Tuning an antibody against a viral dihydrofolate reductase

The surface in question is a stretch of beta strands, bordered by loops and a short helix, where charged side chains mingle with greasy ones. It belongs to dihydrofolate reductase from Dismasvirus, and the binder covering it is an antibody Fv. Every structure and binding outcome here is a computer prediction, with nothing measured in the lab.

The target sequence: MTTDAIAVWAEALEPGGTSSVMGADTPSGLPWPDQPKDMQHFRRLTAGRTLVMGRKTFDMLPMSMKTREHLRERPMIVLTRDTSRLHAVTAGLLIQGIGWVEDERTAGSLLRELAKPSTIWDHYAERPVAVIGGKGVIELFAPHLDRLEVTRVHGRYVGDVAAPSDSVFDCFTPAGSVQTDGLTFHTYHRRNRA

The starting antibody: VH: QVQLQQSGAELMKPGASVKISCKATGYNIIGYTLAWVKQRPGHGLEWIGEIEPDIGVTNYNEKFKGKATFTADTSSNTAYMQLSSLTSEDSAVYYCARGLRGRRVLDYWGQGTTLTVSS VL: DIQMTQTTSSLSASLGDRVTISCRASQDISNYLNWYQQKPDGTVKLLIYYAGKLHSGVPSRFSGSGSGTDYSLTISNLEQEDIATYFCQQGKSLPLTFGGGTKLEIK

Predicted starting complex, target first:
């Protein structure tokens, strides 16, 4: 079996259009009111995975996700050019900033490095990966991912973080959908690589 | 087996409205888009637009805005297209087709519904 | 809107022949190019997606090629069941647009 690298995100439409958002500057980091079923879904999908994200997504995560206990199960890699500033506020935590992932090729290189035993990557390696945002980071990794786990939050909401473009789905096909209480959980599997 | 079964042929007068149905079997429409395509002799195939049935979001070809309206009923696994203010230019065969997010490919098509608009 | 052109509107060929049908986009479509077969009774089926990938259940005598703005569908070893009209369609941007079709007849 391959590395089982996935993306996980939730999105909703913006008011008055067809654009979607996936985040906001709120206590939860989300544009919509508390969605316990989506939070439970996210926790289930990400348990035991190294989380890869952009700096803006990291800054918007609730502090409860940045505790030593939470990070032990979900260590974090944050893509940022300013690794010194990140490390100054995250010292001693399983949060690693890196600045060298800039394109599709280097995104693939990171996933290959994390799939191997490594003294450099230590706690972050040999775990399946979940890419959790934002838009650009998900788009960057999409060609290398095995599965997309997308929550459609019903309704329209104002947010600060745009959802990934539809082109992310180019390499994927629907594999199942579950509708529940104003949410739809969509699973997409990578199309045949041959 | 994925199948899209459309409603039968329609003979209509100018100025009327018509609603064409597209019932899906063998899959759940929530996970896909559903497109509508018009075919007139000599004019080829025209994409009218699409609907995402899980949330009801529609994308219309600008040429057909105000002419076509899409709806879906997820409980009956059925999509609908309404055409309003019919003219002779609306005489055509209309197809529904299942769409995939991303590449915008139409992988399964209905049998077509012939609409004739005559005075 | 992206215009799709199939300059050959009809072709006539013999059983067993190899036929190539061309399709040109008005701008780069980055292999977001699909091919459909419409039988005389009106039945439409997907043959090829993403320029060259064979849809499930489609015979291997069908193949697609091309890139950028220029694409082709090739049918080798023509059979009687291949009597149809063939359409290309771009999936790069909305609205989706189709070529005018190429009608294939077998003698």
């Amino acid at each position: 079996m391959t590395t089982d690298a996935i993306a996980v995100w939730a999105e909703a439409l913006e008011p008055g259009g067809t654009s979607s958002v996936m985040g906001a500057d709120t206590p939860s980091g989300l544009p919509w009111p508390d969605q316990p079923k989506d939070m439970q879904h996210f926790r289930r999908l990400t348990a035991g995975r190294t989380l890869v994200m952009g700096r803006k997504t990291f800054d918007m995560l609730p502090m409860s996700m940045k505790t030593r206990e939470h990070l032990r199960e979900r260590p974090m890699i944050v893509l940022t050019r300013d690794t010194s500033r990140l490390h100054a506020v995250t010292a001693g935590l399983l949060i690693q900033g890196i600045g060298w992932v800039e394109d599709e090729r280097t995104a693939g290189s990171l996933l290959r490095e994390l799939a191997k035993p490594s003294t450099i990557w230590d706690h972050y390696a040999e775990r399946p990966v979940a890419v959790i945002g934002g838009k650009g980071v998900i788009e960057l990794f999409a060609p290398h991912l095995d599965r997309l786990e997308v929550t459609r939050v019903h309704g329209r909401y104002v947010g600060d973080v745009a959802a990934p473009s539809d082109s992310v789905f180019d390499c994927f096909t629907p594999a199942g959908s579950v509708q529940t209480d104003g949410l739809t959980f969509h699973t997409y599997h990578r199309r045949n690589r041959a | 087996q994925v199948q899209l079964q459309q409603s039968g042929a329609e003979l209509m007068k100018p100025g009327a409205s018509v609603k064409i149905s597209c019932k899906a079997t063998g899959y759940n429409i929530i996970g896909y888009t559903l497109a509508w395509v018009k075919q007139r002799p000599g004019h080829g195939l025209e994409w009218i637009g699409e609907i995402e049935p899980d949330i009801g979001v529609t994308n219309y070809n600008e040429k057909f805005k105000g002419k076509a309206t899409f709806t879906a009923d997820t409980s009956s696994n059925t999509a609908y297209m309404q055409l309003s203010s019919l003219t002779s230019e609306d005489s055509a065969v209309y197809y529904c087709a299942r769409g995939l997010r991303g590449r915008r490919v139409l992988d399964y098509w209905g049998q077509g519904t012939t609409l004739t608009v005559s005075s | 809107d992206i215009q799709m052109t199939q300059t050959t509107s009809s072709l006539s060929a013999s059983l067993g022949d190899r036929v190539t049908i061309s399709c040109r986009a008005s701008q780069d479509i980055s292999n977001y190019l699909n091919w459909y077969q419409q039988k005389p009774d009106g039945t439409v089926k997907l043959l090829i997606y993403y320029a060259g990938k064979l849809h499930s259940g489609v015979p291997s005598r069908f193949s697609g090629s091309g890139s950028g703005t220029d694409y082709s569908l090739t049918i080798s070893n023509l059979e009687q069941e291949d009597i149809a009209t063939y359409f290309c369609q771009q999936g790069k941007s909305l609205p989706l647009t189709f070529g005018g079709g190429t009608k294939l007849e077998i003698k």

Heavy and light chain residues carry the prefixes H: and L:, and target residues carry none. Numbering runs sequentially along each chain, without a standard antibody scheme. Each mutant is made from the best design so far, the incumbent, and compared with it.

We begin by changing H:isoleucine 30 to leucine, in CDR-H1. The predicted outcome is better binding. The starting antibody cannot be placed reliably on the target, whereas the mutant settles with H:Leu30 against Gln179. Leucine branches farther from the backbone than isoleucine, which may suit this strand surface. The mutant becomes the incumbent.

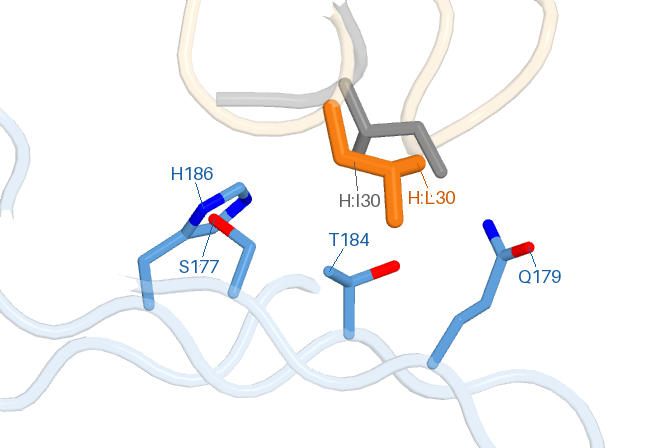
H:Isoleucine 30 to leucine near Ser177, Gln179, Thr184 and His186, with the old side chain gray, the new one orange and target residues blue. Each close-up shows one of several predicted models, with close polar atoms joined by dashes; the discussion ignores those that don't recur across predictions.

With H:glycine 102 changed to leucine, in CDR-H3, estimated affinity is far below the incumbent's. The glycine grazes Asp166, Phe169 and Asp170 on the helix, and the mutant has no dependable pose. A bulky side chain probably lacks room with the loop in this arrangement.

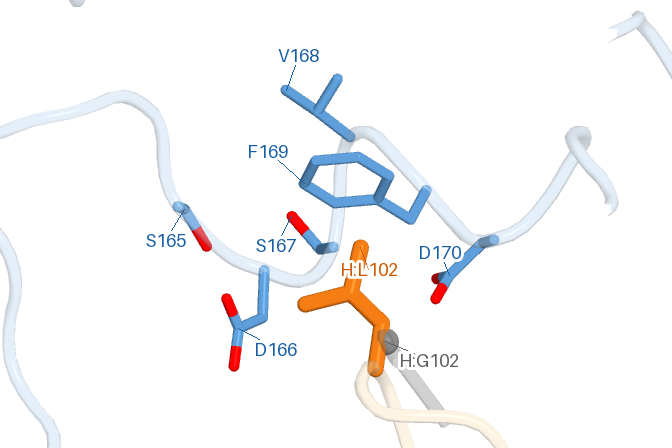
H:Glycine 102 to leucine, overlaid on the incumbent's pose beside Asp166, Phe169 and Asp170.

Changing H:asparagine 59 to threonine, in CDR-H2, registers as a likely draw for affinity. Threonine rests against Thr18, which asparagine only brushes, but the closer fit brings no evident benefit. H:Asn59 stays.

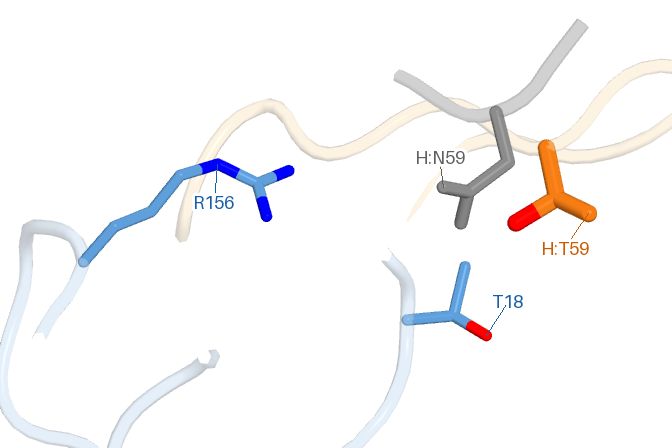
H:Asparagine 59 to threonine near Thr18 and Arg156.

Next, H:arginine 101 becomes tryptophan, in CDR-H3. Predicted binding declines sharply. The arginine forms salt bridges with Glu11 and Asp166 and lies against Phe169, despite the like charge of nearby Arg152. Tryptophan is bulkier and cannot pair with those acids, which may be why the model can no longer place the antibody.

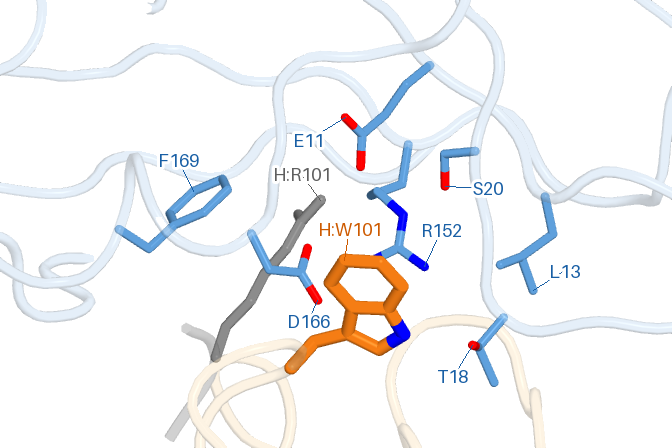
H:Arginine 101 to tryptophan, overlaid on the incumbent's pose among Glu11, Arg152, Asp166 and Phe169.

The H:asparagine 59 to serine mutant is estimated to bind less well than the incumbent. Both side chains make only glancing contact with Thr18, so the contacts leave this decline unexplained.

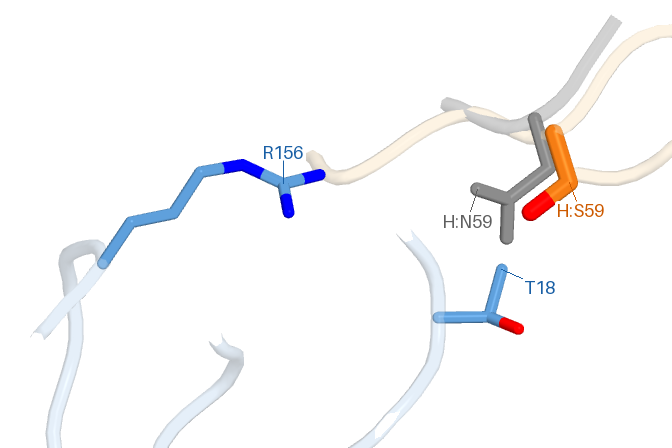
H:Asparagine 59 to serine near Thr18 and Arg156.

Changing H:leucine 30 to valine signals a large predicted loss of affinity. Leucine leans on Gln179, while valine leaves the complex without a trustworthy pose. Valine is shorter and, like the original isoleucine, branches right beside the backbone, so shape seems to count as well as greasiness.

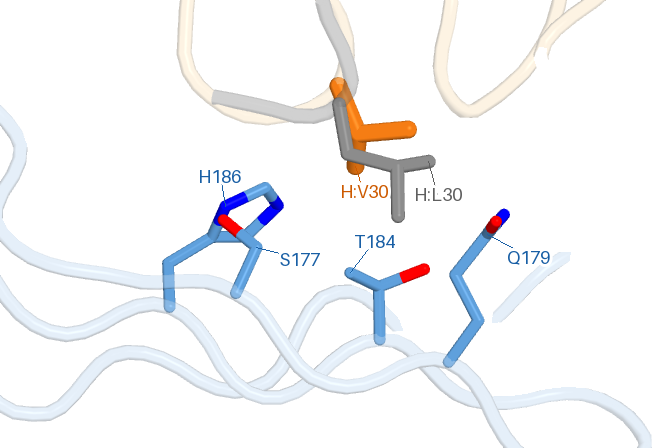
H:Leucine 30 to valine near Ser177, Gln179, Thr184 and His186.

In CDR-H3, H:leucine 100 becomes phenylalanine, and modelled binding improves. Leucine just skims Arg191, whereas the aromatic ring lies against Pro174, a good partner for a flat, nonpolar face. Elsewhere, H:Asp54 nestles against Arg152 and the H:Arg103 backbone hydrogen bonds to Asp170, although H:Glu52 comes near the similarly charged Asp166. The benefit may therefore be spread across the interface. This is the new incumbent.

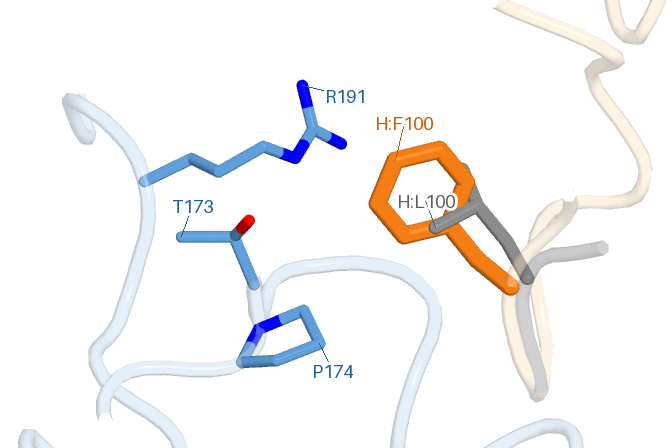
H:Leucine 100 to phenylalanine near Thr173, Pro174 and Arg191.

A double mutant in CDR-H2, H:aspartate 54 to asparagine with H:isoleucine 55 to threonine, has a much lower estimated affinity than the incumbent. H:Asp54 sits against Arg152, Thr184 and His186, making a salt bridge to the arginine and a hydrogen bond to the histidine. H:Ile55 covers Leu13, Arg152 and His154. The mutant gives up both charge and hydrophobic bulk and finds no reliable pose, but the blame cannot be divided from this result.

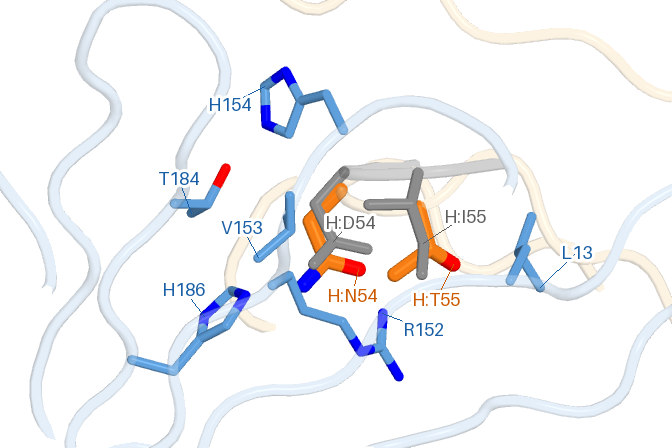
H:Aspartate 54 to asparagine and H:isoleucine 55 to threonine, overlaid on the incumbent's pose near Leu13, Arg152, His154 and His186.

Changing H:isoleucine 55 to aspartate on its own points to a steep drop in predicted affinity. The fit against Leu13, Arg152 and His154 gives way to an uncertain pose. An acid beside Arg152 looks reasonable on paper, but this spot apparently needs a nonpolar side chain to cover the leucine and the arginine's carbon stem.

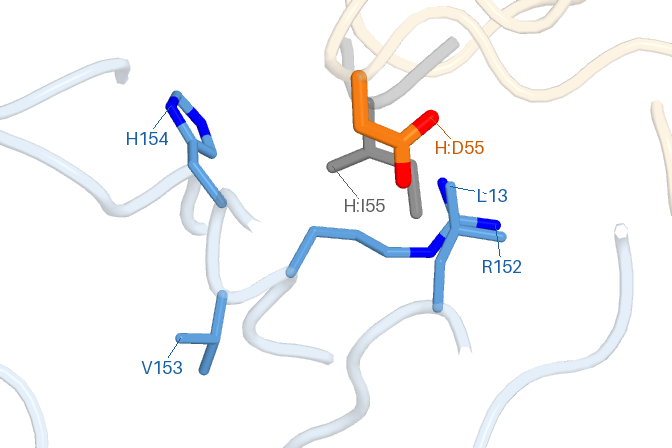
H:Isoleucine 55 to aspartate, overlaid on the incumbent's pose near Leu13, Arg152 and His154.

Back in CDR-H1, H:leucine 30 becomes histidine. The computed result is far weaker binding. No convincing pose replaces the one with leucine on Gln179. Histidine branches at the same carbon as leucine but is flat and polar, suggesting that both shape and hydrophobicity matter here.

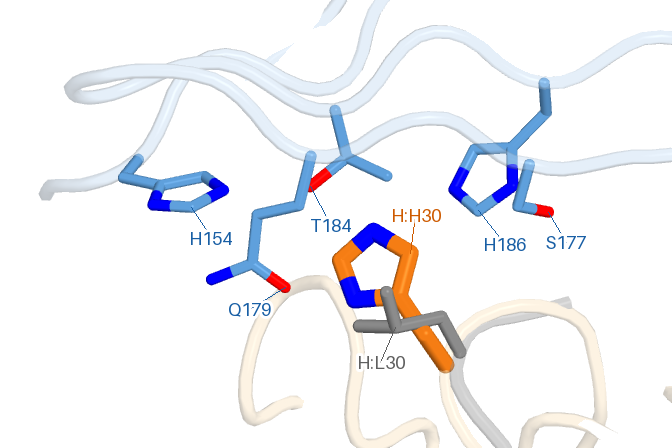
H:Leucine 30 to histidine, overlaid on the incumbent's pose near Ser177, Gln179 and His186.

For H:aspartate 54 to threonine, estimated affinity falls well short of the incumbent's. Threonine cannot reproduce the salt bridge to Arg152 and is differently shaped for reaching His186, and the model loses its hold on the pose. With no second change involved, this is clearer evidence that the aspartate matters.

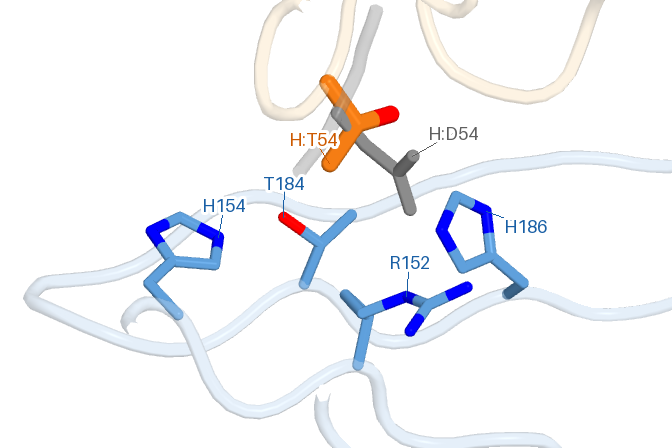
H:Aspartate 54 to threonine near Arg152, His154, Thr184 and His186.

Changing H:tyrosine 32 to histidine, in CDR-H1, flags a predicted loss of affinity. Either ring lies on Pro174, but the mutant loses the packing of H:Asp54 on Arg152 and the hydrogen bond from the H:Arg103 backbone to Asp170. The larger tyrosine may help seat the neighboring loops.

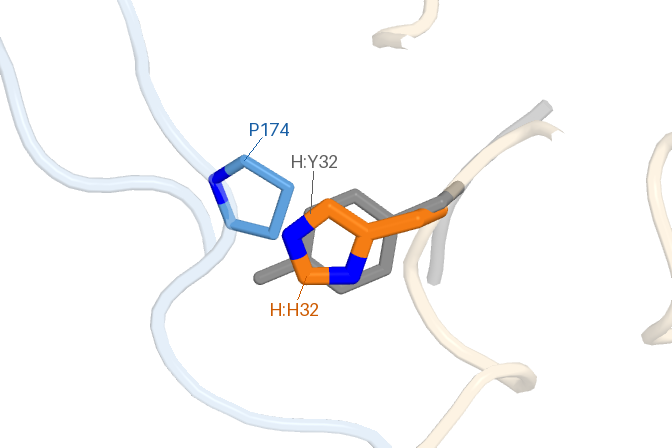
H:Tyrosine 32 to histidine beside Pro174.

Now H:glycine 102 becomes methionine, and predicted binding deteriorates badly. Glycine's light touch on Asp166, Phe169 and Asp170 is replaced by no settled pose at all. Even a flexible side chain seems too much for this arrangement of the loop.

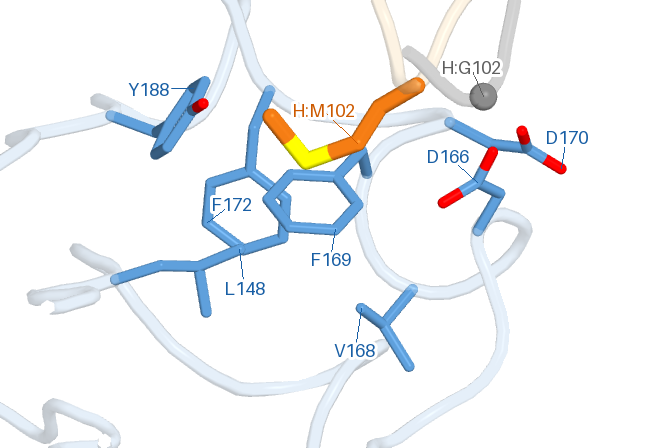
H:Glycine 102 to methionine, overlaid on the incumbent's pose near Asp166, Val168, Phe169 and Asp170.

The H:glycine 102 to arginine mutant is also estimated to bind far more weakly than the incumbent, again without a credible pose. Asp166 and Asp170 are within the glycine's reach and might welcome a positive charge, but crowding presumably outweighs any attraction.

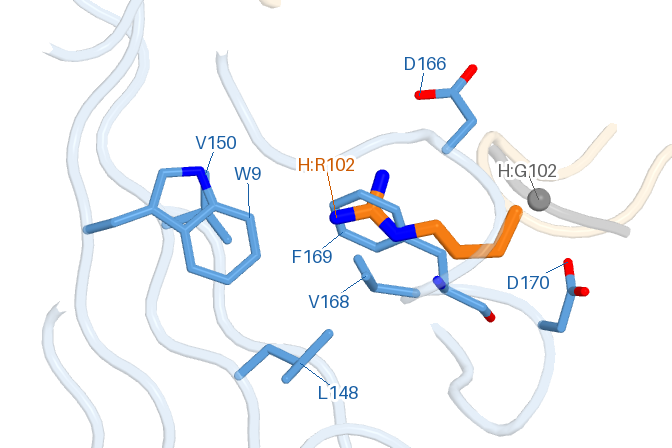
H:Glycine 102 to arginine, overlaid on the incumbent's pose near Asp166, Phe169 and Asp170.

Changing H:glycine 31 to glutamate, in CDR-H1, shows up as a predicted affinity gain. Glycine brushes Pro174, Ser177, His186 and Tyr188, while glutamate presses on Pro174 and hydrogen bonds to the Gly176 backbone. The wider interface adjusts too. H:Leu30 reaches Ser177, and the backbones of H:Pro53 and H:Asp54 hydrogen bond to Gln179 and His154, respectively. H:Glu52 leaves the vicinity of Asp166, while H:Phe100 comes off Pro174 and the H:Arg103 backbone releases Asp170. A snugger seat on the strands may explain the net gain, and this mutant takes over as incumbent.

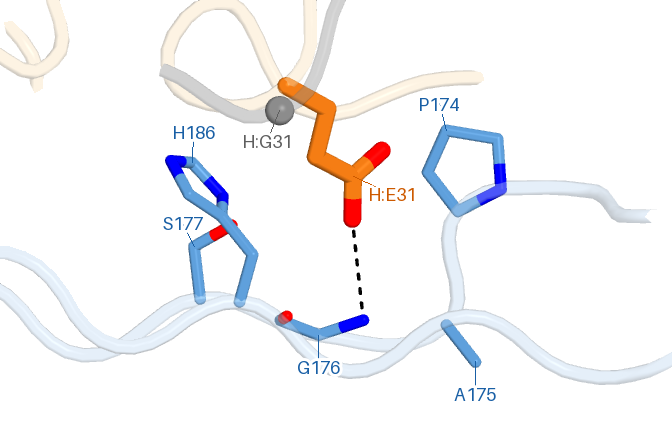
H:Glycine 31 to glutamate near Pro174, Gly176, Ser177 and His186.

Two changes now come together, H:glutamate 52 to histidine in CDR-H2 and H:glycine 102 to leucine. The predicted outcome is a large improvement. H:His52 hydrogen bonds to Arg152 in place of the glutamate's salt bridge. H:Leu102 keeps the backbone hydrogen bond to Asp166 that glycine makes in the incumbent, and adds packing on Leu13 and Ser19. CDR-H2 also engages a target loop, with H:Ile55 bonding backbone to backbone with Gly155 and H:Val57 resting on Gly155 and Arg156.

The same leucine fared very poorly earlier, but positions 31, 52 and 100 of the heavy chain all differ now. A plausible reading is that CDR-H3 has resettled so that the side chain finds a hydrophobic partner in Leu13. Neither change is tested alone in this background, so the credit belongs to the pair, and both carry forward.

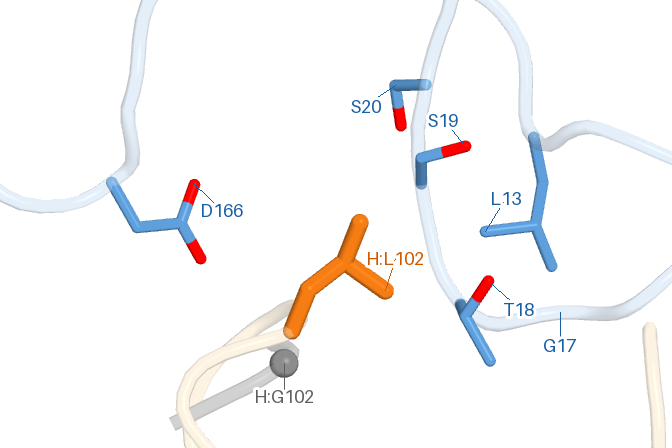
H:Glycine 102 to leucine near Leu13, Ser19 and Asp166.

With H:glutamate 31 changed to alanine, estimated affinity stays close to the incumbent's. Alanine still lies against Pro174 but cannot bond to the Gly176 backbone. That hydrogen bond looks dispensable here, hinting that glutamate's earlier advantage over glycine owed more to packing or loop shape. H:Glu31 stays.

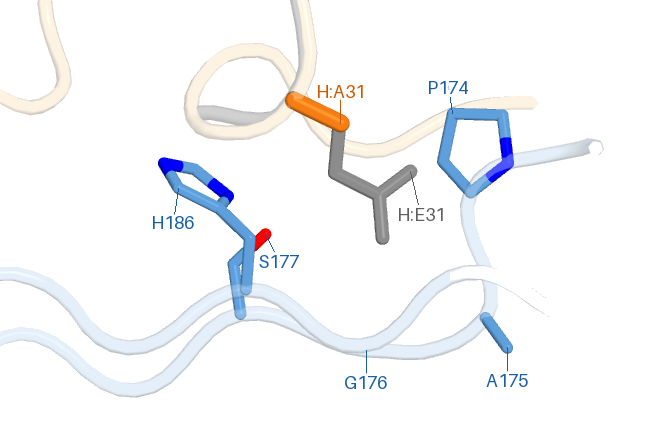
H:Glutamate 31 to alanine near Pro174, Gly176 and Ser177.

The best design overall carries H:Leu30, H:Glu31, H:His52, H:Phe100 and H:Leu102, with the light chain unchanged. It has a confidently modelled interface and is predicted to bind far better than the starting antibody.

Its sequence: VH: QVQLQQSGAELMKPGASVKISCKATGYNILEYTLAWVKQRPGHGLEWIGEIHPDIGVTNYNEKFKGKATFTADTSSNTAYMQLSSLTSEDSAVYYCARGFRLRRVLDYWGQGTTLTVSS VL: DIQMTQTTSSLSASLGDRVTISCRASQDISNYLNWYQQKPDGTVKLLIYYAGKLHSGVPSRFSGSGSGTDYSLTISNLEQEDIATYFCQQGKSLPLTFGGGTKLEIK

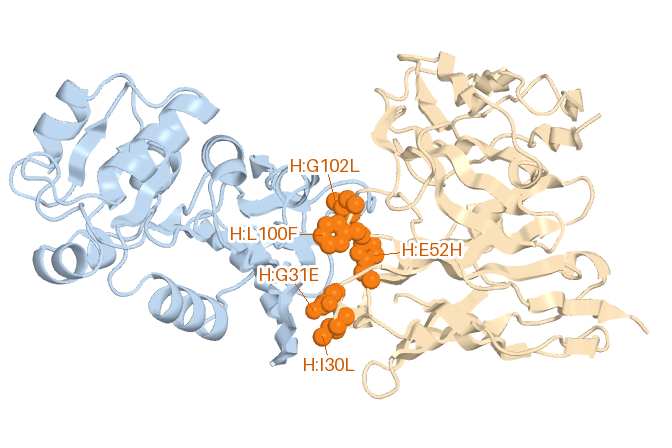
The final complex, with the target pale blue, the antibody pale orange and side chains that differ from the start as orange spheres.

So what does this target want? The predictions favor oppositely charged partners for its charged center: an aspartate at H:54 facing Arg152 and His186, and an arginine at H:101 spanning Glu11 and Asp166. In the final model, H:His52 also bonds to Arg152, and H:Arg103 and L:Lys53 pair with Asp170, though none of these is tested alone.

Around that center, the predictions favor well-fitted nonpolar surfaces. That means leucine at H:30 on Ser177 and Gln179, isoleucine at H:55 over Leu13, and phenylalanine at H:100, which ends up against Phe169 and Tyr188. Pro174 is best served by tyrosine at H:32 and a side chain at H:31, where alanine does about as well as glutamate. At H:59, asparagine or threonine is preferred to serine.

The predictions argue against removing the charge at H:54 or H:101, putting an acid at H:55, or using valine, isoleucine or histidine at H:30. Bulk at H:102 calls for the most care: it is heavily disfavored in the earlier designs, and leucine is favored there only alongside H:His52, in an antibody that already has H:Glu31 and H:Phe100.